The target here is a VOC family protein from Actinomycetes, and the 70 residues modelled may be only one domain of it. The binder is a nanobody of 123 residues. Both the structures and the binding effects below are computed estimates, and only experiments could confirm them.

Target sequence: MLCRDEGEIDAYWANLSHVPDSEQCGWCKDRFGISWQIIPENMADLTRRPEQIGVMMGQKKIVIEELENA
Starting nanobody: QVQLVESGGGLVQAGGSLRLSCAASGATDSLYAMTWFRQAPGKEREFVAAVLWEDGSTTYLPSVKGRFTISRDNAKNTVYLQMSSLKPEDTAVYYCGGFGLGYGDGLRMAPYWGQGTQVTVSS

The predicted pose of the binder on its target:
């Protein structure tokens, strides 16, 4: 799932994520056990520096602002 | 699709050194970055160090900077964490993490984690 902004990420995450222990790096699992990755369209630009990778690998839902400020 | 195996953990006295290794196998061509995280009892998993595969750039947790060094051996698909001047607060299970990018049906990010290796620093 490629999202345009934080609002779209938040909306998909709220609808899809049903298994908290499965949440990592934008991945979640829905109520049927299907895995989804919910990421911004510009994720490649947000993962160019090692600081950004460190932040991202610690995230569950992707938070764009945390990657921009890394 | 990528397997990560840590080694090199153990018991060491304060002020001592250890070198952790993380061997990557499988579809390693997709790896973009390698990381070390650690988790002490009762705490959340904490970032320690990262290295980008392409250009070798690195970053470190401030409290380990100058004491720990992440490095890689491209020929062996292995990353190392050289830990020096160890302190009791460095006691944790250390996890190797990998980050892969896939471009099949669009961009996919794949985190990979090893099993962890225990590091115990006695005072």

Residue numbers simply count along each chain, so the nanobody numbers are not Kabat or IMGT numbers. In the starting model, the nanobody sits on a largely greasy patch of the target. CDR1 supplies Tyr32, whose side chain hydrogen-bonds to the backbone of target Thr47 and rests on target Ile53, with Ala33 beside it. CDR2 lays Leu52, Ser57 and Thr59 around target Pro50. CDR3 does much of the work: Phe99 covers target Ile53, Met56 and Met57, Arg108 lies on target Trp27, and Pro111 touches target Gln24 and Cys25. Met109 reaches target Gln37, Ile39 and Met43 with its side chain, while its backbone hydrogen-bonds to target Trp27 and Gln37. The framework joins in too, through Phe37, Phe47 and Trp113. Each trial below is compared with the current lead, which at first is this design.

Trial 1 combines two CDR3 changes, p.Phe99Leu and p.Met109Ala. Together they are predicted to be harmless, with no real difference from the current lead, which stays in place. Leu99 keeps all three of Phe99's contacts, on target Ile53, Met56 and Met57. Ala109 keeps the backbone hydrogen bonds but swaps the side-chain contacts with Gln37, Ile39 and Met43 for one with Met56. Leucine is still a good greasy partner for this patch, which may help offset the shorter residue at 109, but the pair cannot show how each change does alone.

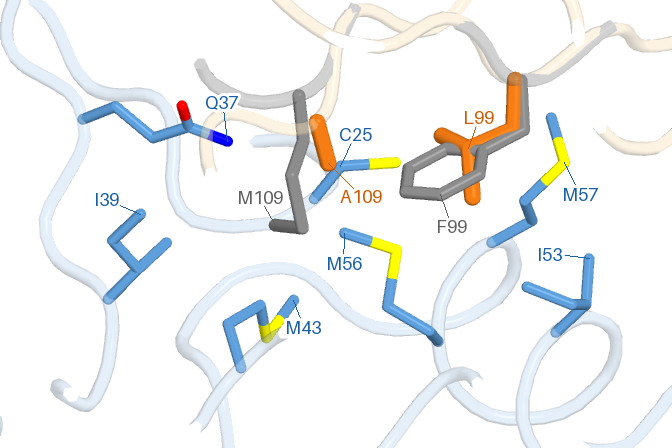
Close-up of p.Phe99Leu and p.Met109Ala, with the old side chains in gray, the new ones in orange and target residues, including Ile53, Met56, Met57 and Met43, in blue. Throughout, dashed lines are the polar contacts of just the one model drawn; only those that persist from model to model count as bonds in the text.

Trial 2 makes the change p.Arg108Leu in CDR3. It performs about level with the current lead in silico, so it is not carried forward. Arg108 lies against target Trp27, and Leu108 does the same. The likely reading is that the arginine's positive charge adds little here, since an uncharged side chain can cover the same tryptophan.

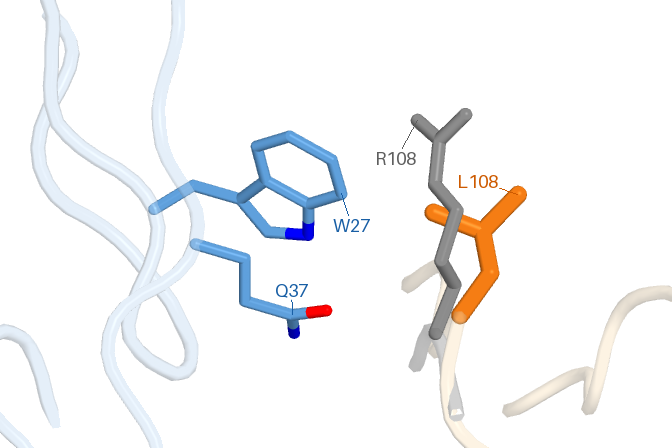
Close-up of p.Arg108Leu, with target residues Trp27 and Gln37.

Trial 3 tests p.Ser57Leu in CDR2. This is a poorer predicted binder, and the current lead stays. Both Ser57 and Leu57 touch target Pro50, but the whole nanobody shifts in the model. Ala33 loses target Ile53, Phe37 loses Gly58 and Leu52 loses Arg49, while Phe37 gains Gln24, Phe47 gains Met57 and Thr59 gains a hydrogen bond to the backbone of Pro50. Perhaps the larger, greasy leucine is hard to place here without moving its neighbors.

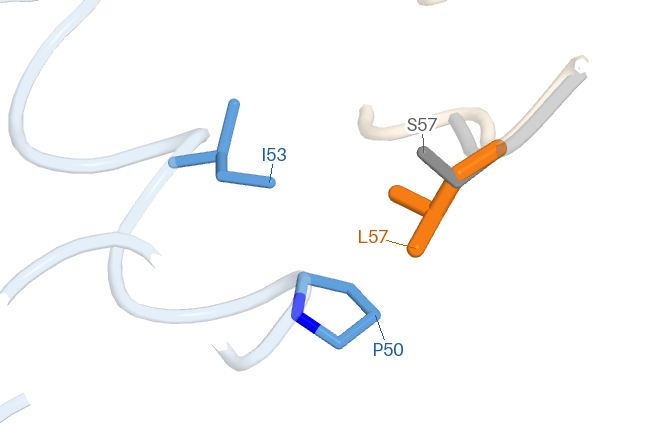
Close-up of p.Ser57Leu, with the old binder laid onto the new pose and target residues Pro50 and Ile53 drawn.

Trial 4 brings in p.Ala110Tyr in CDR3. The modelled interaction gets stronger, and this design becomes the current lead. Ala110 has no steady contact with the target, whereas Tyr110 lies against target Trp27. Aromatic side chains often pair well, so the gain plausibly comes from putting a ring beside that tryptophan, where alanine is too small to reach.

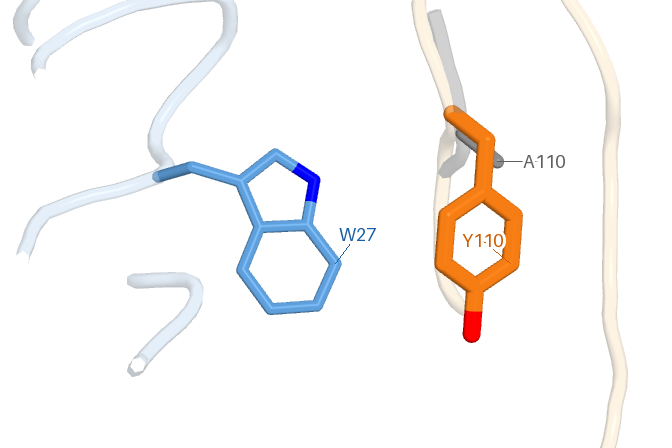
Close-up of p.Ala110Tyr, with target residue Trp27.

Trial 5 pairs p.Thr35Gly in CDR1 with p.Tyr112Gln in CDR3. The double change is far inferior by the score and is dropped. Thr35 gives up its contact with target Met57, and Tyr112 gives up a marginal one with the same residue. Further off, Met109 loses both backbone hydrogen bonds, to target Trp27 and Gln37, and Phe37 loses Gly58. New contacts from Leu52 to Ile53, Leu107 to Met43 and Trp113 to Gln24 don't make up for this. Glycine and glutamine both take away greasy surface, which may loosen the CDR3 arrangement, but the trial doesn't separate their effects.

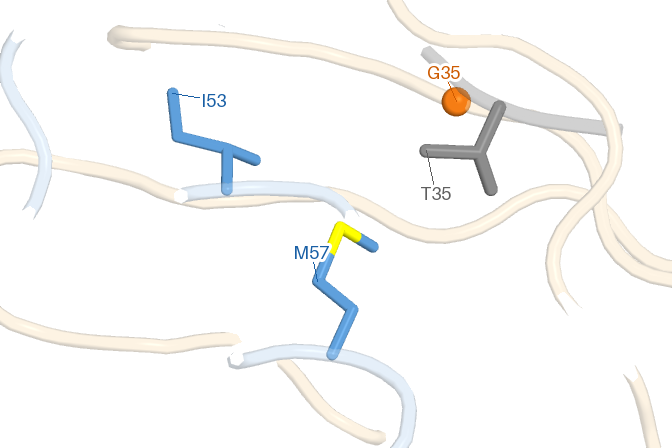
Close-up of p.Thr35Gly, with target residues Ile53 and Met57.

Trial 6 goes back to the same CDR1 position with p.Thr35Ile alone. It is predicted to be very harmful, so the current lead holds. The contacts don't explain this: Ile35 keeps target Met57 and adds Ile53, while Phe99 and Pro111 both gain Met57. One possibility is that isoleucine, being bulkier than threonine and lacking its hydroxyl, fits badly among its own neighbors in the nanobody.

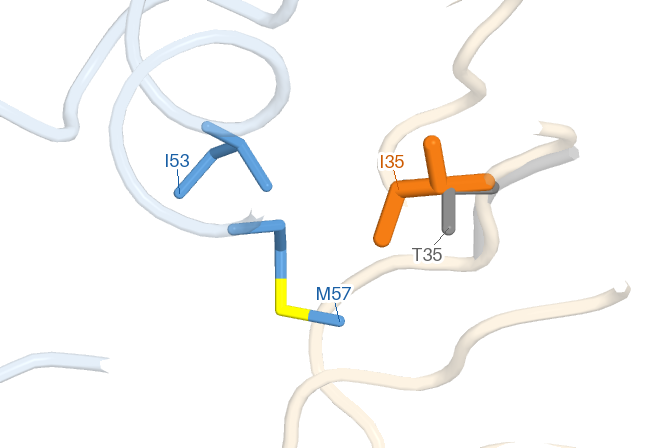
Close-up of p.Thr35Ile, with target residues Ile53 and Met57.

Trial 7 changes CDR2 with p.Leu52Tyr. This is a far poorer predicted binder, and it is not kept. Leu52 rests on target Arg49 and Pro50. With Tyr52, the model no longer settles on a pose that can be trusted, so there are no new contacts to compare. Tyrosine is larger and more polar than leucine, and may simply not fit where leucine does.

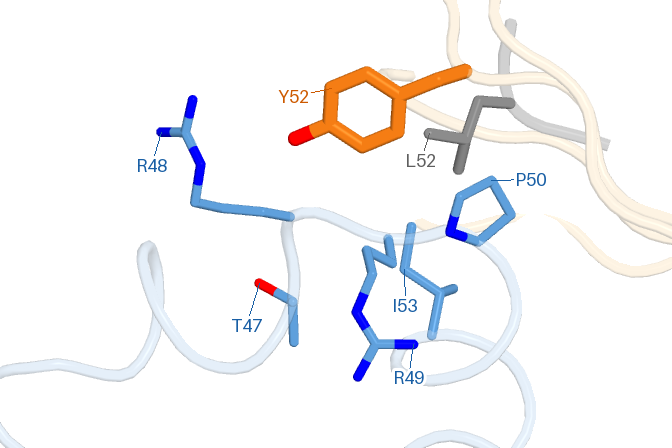
Close-up of p.Leu52Tyr, with target residues including Arg49, Pro50 and Ile53.

Trial 8 joins p.Ser57Asp in CDR2 to p.Met109Phe in CDR3. The combination outperforms the current lead in silico and replaces it. Asp57 still touches target Pro50, as Ser57 does. Phe109 keeps the backbone hydrogen bonds to target Trp27 and Gln37, and its ring touches Gln37, Ile39, Met43 and Met56, where Met109 reaches only Gln37 and Met43. Nearby, Ala50 gains Pro50 and Phe99 gains Thr47 and Met57, while Leu52 loses Arg49. The broader greasy contact of Phe109 is a likely contributor, but the two changes arrive together and the credit can't be divided.

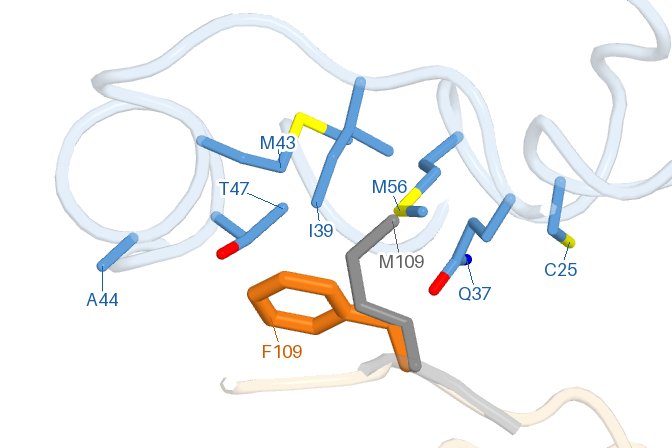
Close-up of p.Met109Phe, with target residues including Gln37, Ile39, Met43 and Met56.

Trial 9 puts p.Leu52Phe in CDR2 together with p.Gly97Leu in CDR3. The pair is predicted to be severely harmful, and the current lead stays. Leu52 touches target Pro50 and Gly97 only grazes Met57; after the changes, neither residue has a reliably modelled position. Both new side chains are bulkier, so crowding is a fair guess, though either one could be the main cause.

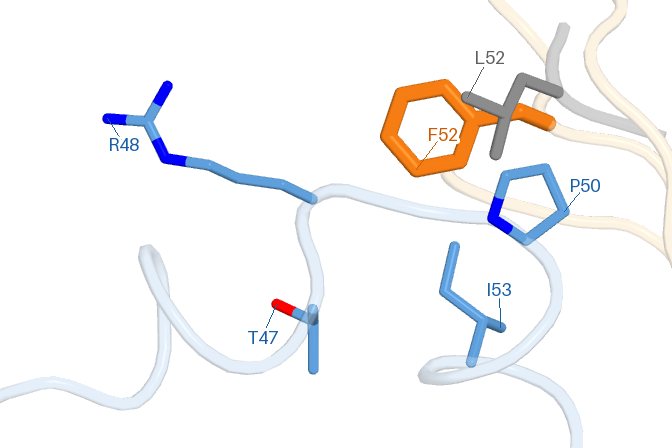
Close-up of p.Leu52Phe, with target residues including Pro50 and Ile53.

Trial 10 couples p.Thr59His in CDR2 with p.Phe109Thr in CDR3. It underperforms the current lead by a wide margin in silico and is set aside. Thr59 touches target Pro50 and Glu51 and hydrogen-bonds to Glu51, while Phe109 covers Ile39, Met43 and Met56. The model gives no dependable placement for either replacement. Threonine is smaller and more polar than phenylalanine, so the loss of greasy cover at 109 may matter, but the histidine can't be ruled out as the cause.

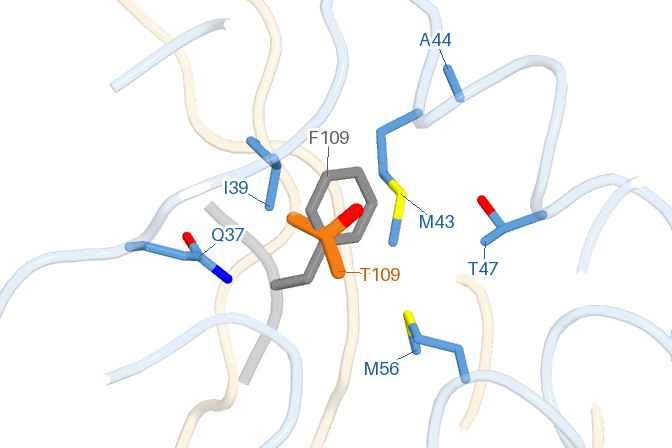
Close-up of p.Phe109Thr, with target residues including Ile39, Met43, Thr47 and Met56.

Trial 11 combines p.Thr58Val in CDR2 with p.Pro111Ile in CDR3. The modelled interaction gets much weaker, and the current lead is unchanged. Val58 skims target Pro50 just as Thr58 does. Pro111 touches target Gln24 and Cys25; Ile111 keeps Cys25, drops Gln24 and turns to Met56 and Met57. Meanwhile Phe99 loses Met57 and Phe109 loses Met56. It may be that isoleucine, lacking proline's rigid ring, lets the loop rearrange, though the valine's share is unknown.

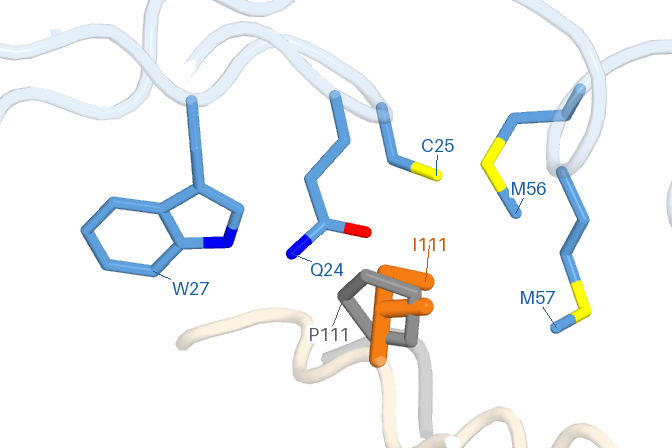
Close-up of p.Pro111Ile, with target residues including Gln24, Cys25, Met56 and Met57.

Trial 12 makes the single CDR2 change p.Ala50Asn. It is far inferior by the score, so nothing is carried forward. Ala50 is a small residue resting on target Pro50, and with Asn50 the model finds no binding arrangement it can support. Asparagine is both larger and more polar, which probably suits a tight spot beside a proline poorly.

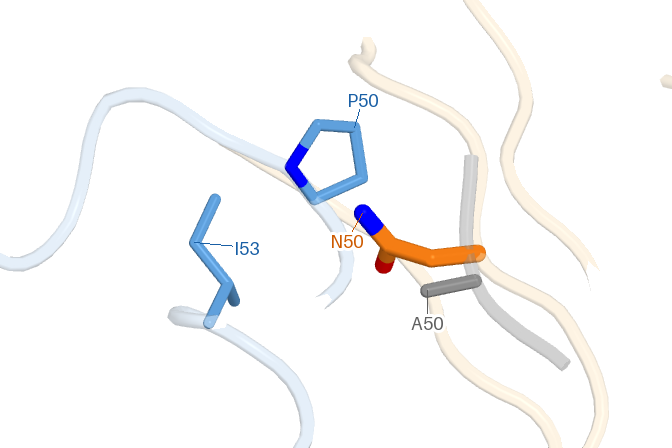
Close-up of p.Ala50Asn, with target residues Pro50 and Ile53.

Trial 13 tries p.Phe99Leu by itself, now alongside Phe109. This is a better predicted binder and becomes the current lead. Leu99 holds on to target Ile53 and Met57 but gives up Thr47 and Met56, and Thr35 loses Met57. In return, Phe109 picks up Thr47 and Pro111 picks up Trp27. A smaller greasy side chain at 99 may leave its neighbors more room to settle against the target.

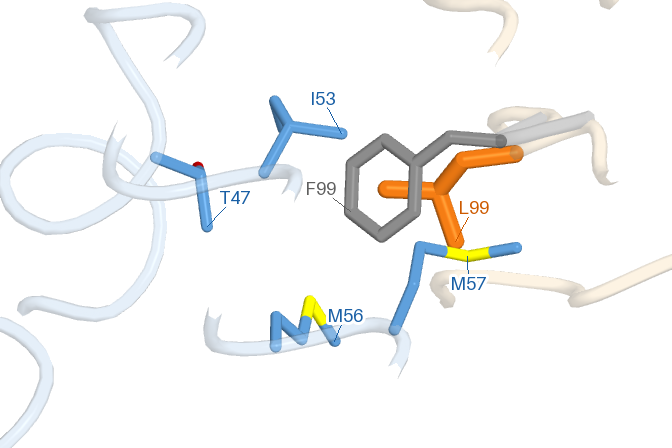
Close-up of p.Phe99Leu, with target residues Thr47, Ile53, Met56 and Met57.

Trial 14 isolates the CDR3 change p.Tyr112Gln. It is predicted to be harmful, and the current lead stays. Tyr112 has only a fleeting contact with target Met57, and Gln112 has none. So small a loss hardly accounts for the result; the aromatic ring may instead help to support the loop from within the nanobody.

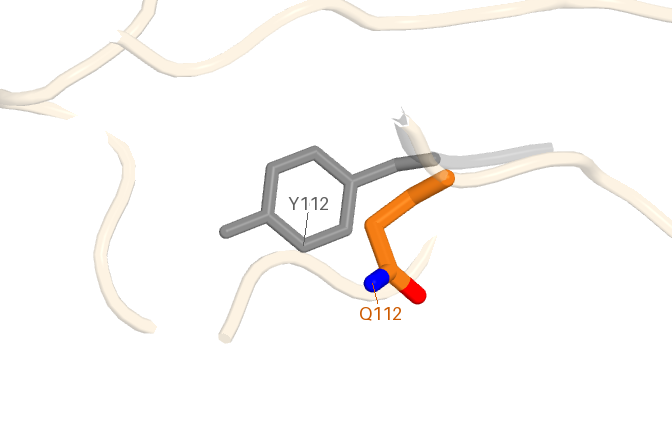
Close-up of p.Tyr112Gln, where no target residue is close enough to be drawn.

Trial 15 replaces the ring at 109 with a charge, p.Phe109Lys. The result is a far poorer predicted binder, which is not kept. Lys109 retains the backbone hydrogen bonds to target Trp27 and Gln37, but its side chain keeps only Met56 and loses Ile39, Met43 and Thr47. Leu107 gains Leu2, Met43 and Ala44 without rescuing the design. A positive charge is probably a bad match for such a greasy surface.

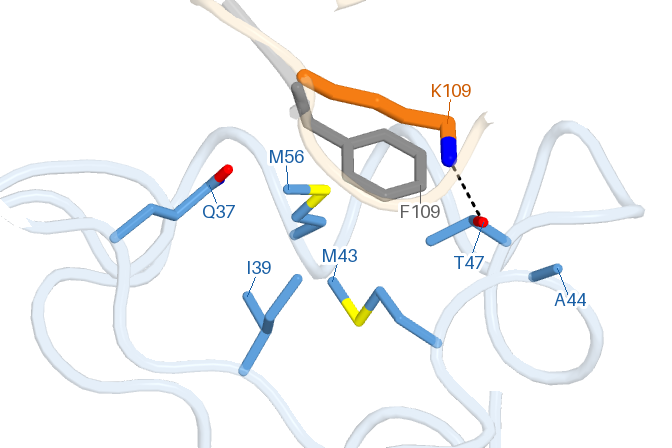
Close-up of p.Phe109Lys, with target residues including Ile39, Met43, Thr47 and Met56.

Trial 16 keeps a ring at that position with p.Phe109Tyr. It is predicted to be harmless but no improvement, so the current lead remains. Tyr109 preserves every contact of Phe109, on target Ile39, Met43, Thr47 and Met56, along with the backbone hydrogen bonds, and adds a hydrogen bond to Thr47. The extra bond may be offset by the cost of pulling a polar hydroxyl out of water.

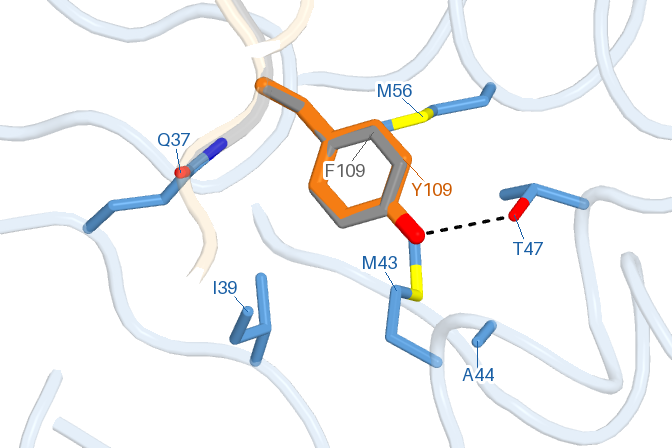
Close-up of p.Phe109Tyr, with target residues including Ile39, Met43, Thr47 and Met56.

Trial 17 makes the CDR1 change p.Tyr32His. By the score it is neither superior nor inferior to the current lead, which stays. His32 keeps the side-chain hydrogen bond to the backbone of target Thr47 but loses Tyr32's contact with Ile53. Leu99 also trades Ile53 for Met56. Keeping the hydrogen bond may be what lets the smaller ring get by.

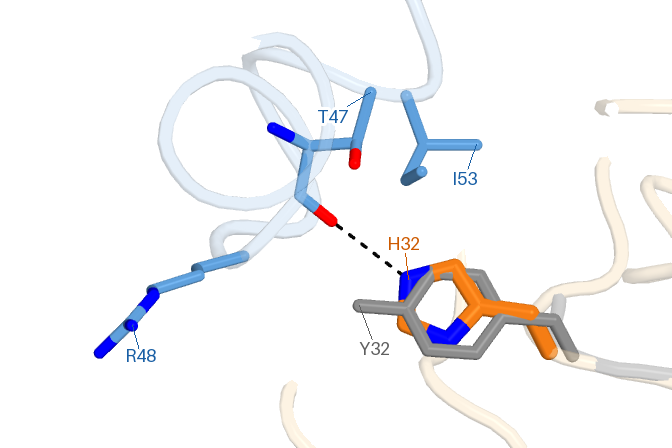
Close-up of p.Tyr32His, with target residues Thr47, Arg48 and Ile53.

Trial 18 tests p.Thr59Asn in CDR2. The modelled interaction gets neither clearly stronger nor clearly weaker, and the change is not adopted. Asn59 still touches target Pro50 and Glu51 but loses the hydrogen bond to Glu51, and Leu99 loses Ile53. That bond therefore seems to add little, perhaps because a similar small polar side chain still fills the spot.

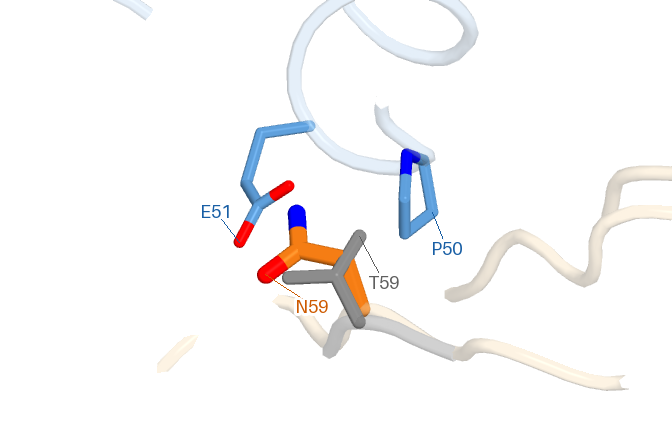
Close-up of p.Thr59Asn, with target residues Pro50 and Glu51.

Trial 19 pairs p.Asp57Asn in CDR2 with p.Pro111Arg in CDR3. The double change is predicted to be very harmful, and the current lead stands. Asn57 still touches target Pro50. Arg111 gains hydrogen bonds to target Gln24 and to the backbone of Met57, but loses Trp27. Elsewhere, Phe37 loses Gly58, Phe109 loses Thr47 and Trp113 loses its hydrogen bond to Gln24, while Leu52 gains Ile53 and Leu99 gains Met56. The long, charged arginine may disturb the packing around it, though losing the aspartate's charge could also contribute.

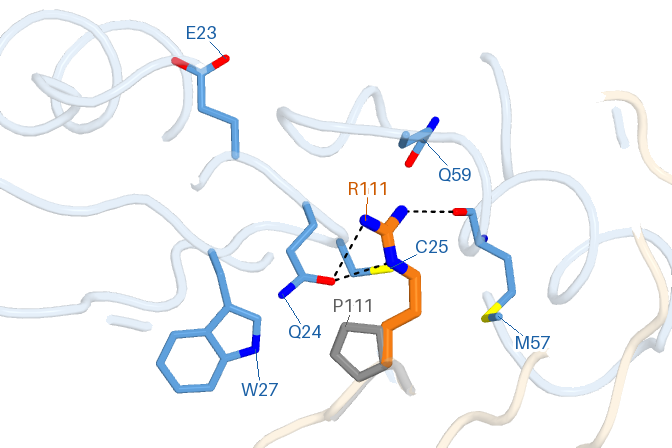
Close-up of p.Pro111Arg, with target residues including Gln24, Cys25, Trp27 and Met57.

The best design overall is therefore the one from trial 13, which carries p.Ala110Tyr, p.Ser57Asp, p.Met109Phe and p.Phe99Leu. It is a far better predicted binder than the starting nanobody.

Best design: QVQLVESGGGLVQAGGSLRLSCAASGATDSLYAMTWFRQAPGKEREFVAAVLWEDGDTTYLPSVKGRFTISRDNAKNTVYLQMSSLKPEDTAVYYCGGLGLGYGDGLRFYPYWGQGTQVTVSS

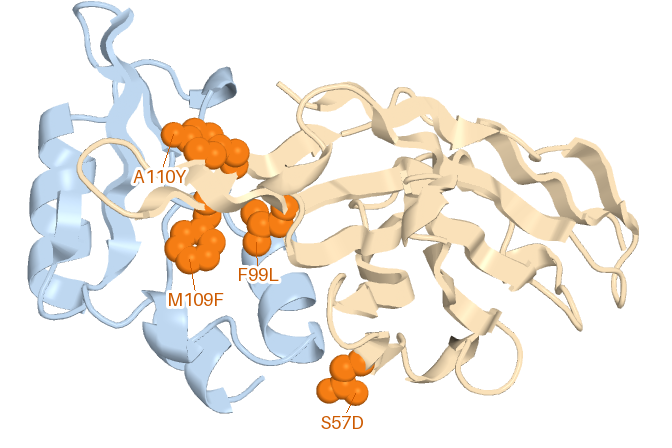
The whole complex of the best design, with the target in pale blue, the binder in pale orange and the side chains that differ from the start as orange spheres.

So what does this target want from a binder? The predictions favor a greasy, well-fitted CDR3. Position 109 is best served by an aromatic side chain over target Ile39, Met43, Thr47 and Met56: phenylalanine and tyrosine score alike, lysine does badly, and threonine fails in a pair. Position 110 favors tyrosine against target Trp27, while 108 seems tolerant, since arginine and leucine do equally well there. At 99, leucine beats phenylalanine once Phe109 is in place. Proline looks worth keeping at 111, although both replacements were tested alongside another change, and Tyr112 is worth keeping despite hardly meeting the target.

Around target Pro50, the predictions favor small or snug side chains: alanine at 50 and leucine at 52, with polar or larger replacements best avoided. Position 57 disfavors leucine and accepts aspartate, though the aspartate's own benefit is never isolated. Position 59 takes threonine or asparagine equally well. In CDR1, threonine at 35 is the safe choice, as isoleucine fails alone and glycine fails in a pair, while 32 needs a side chain that can hydrogen-bond to the backbone of target Thr47, a job both tyrosine and histidine can do.

The broader lesson is that counting contacts isn't enough. Thr35Ile gains contacts and still scores far worse, while Phe99Leu gives some up and scores better. On this surface, the predictions reward side chains that fit together as a group, and they penalize bulk or charge forced into a close-packed spot.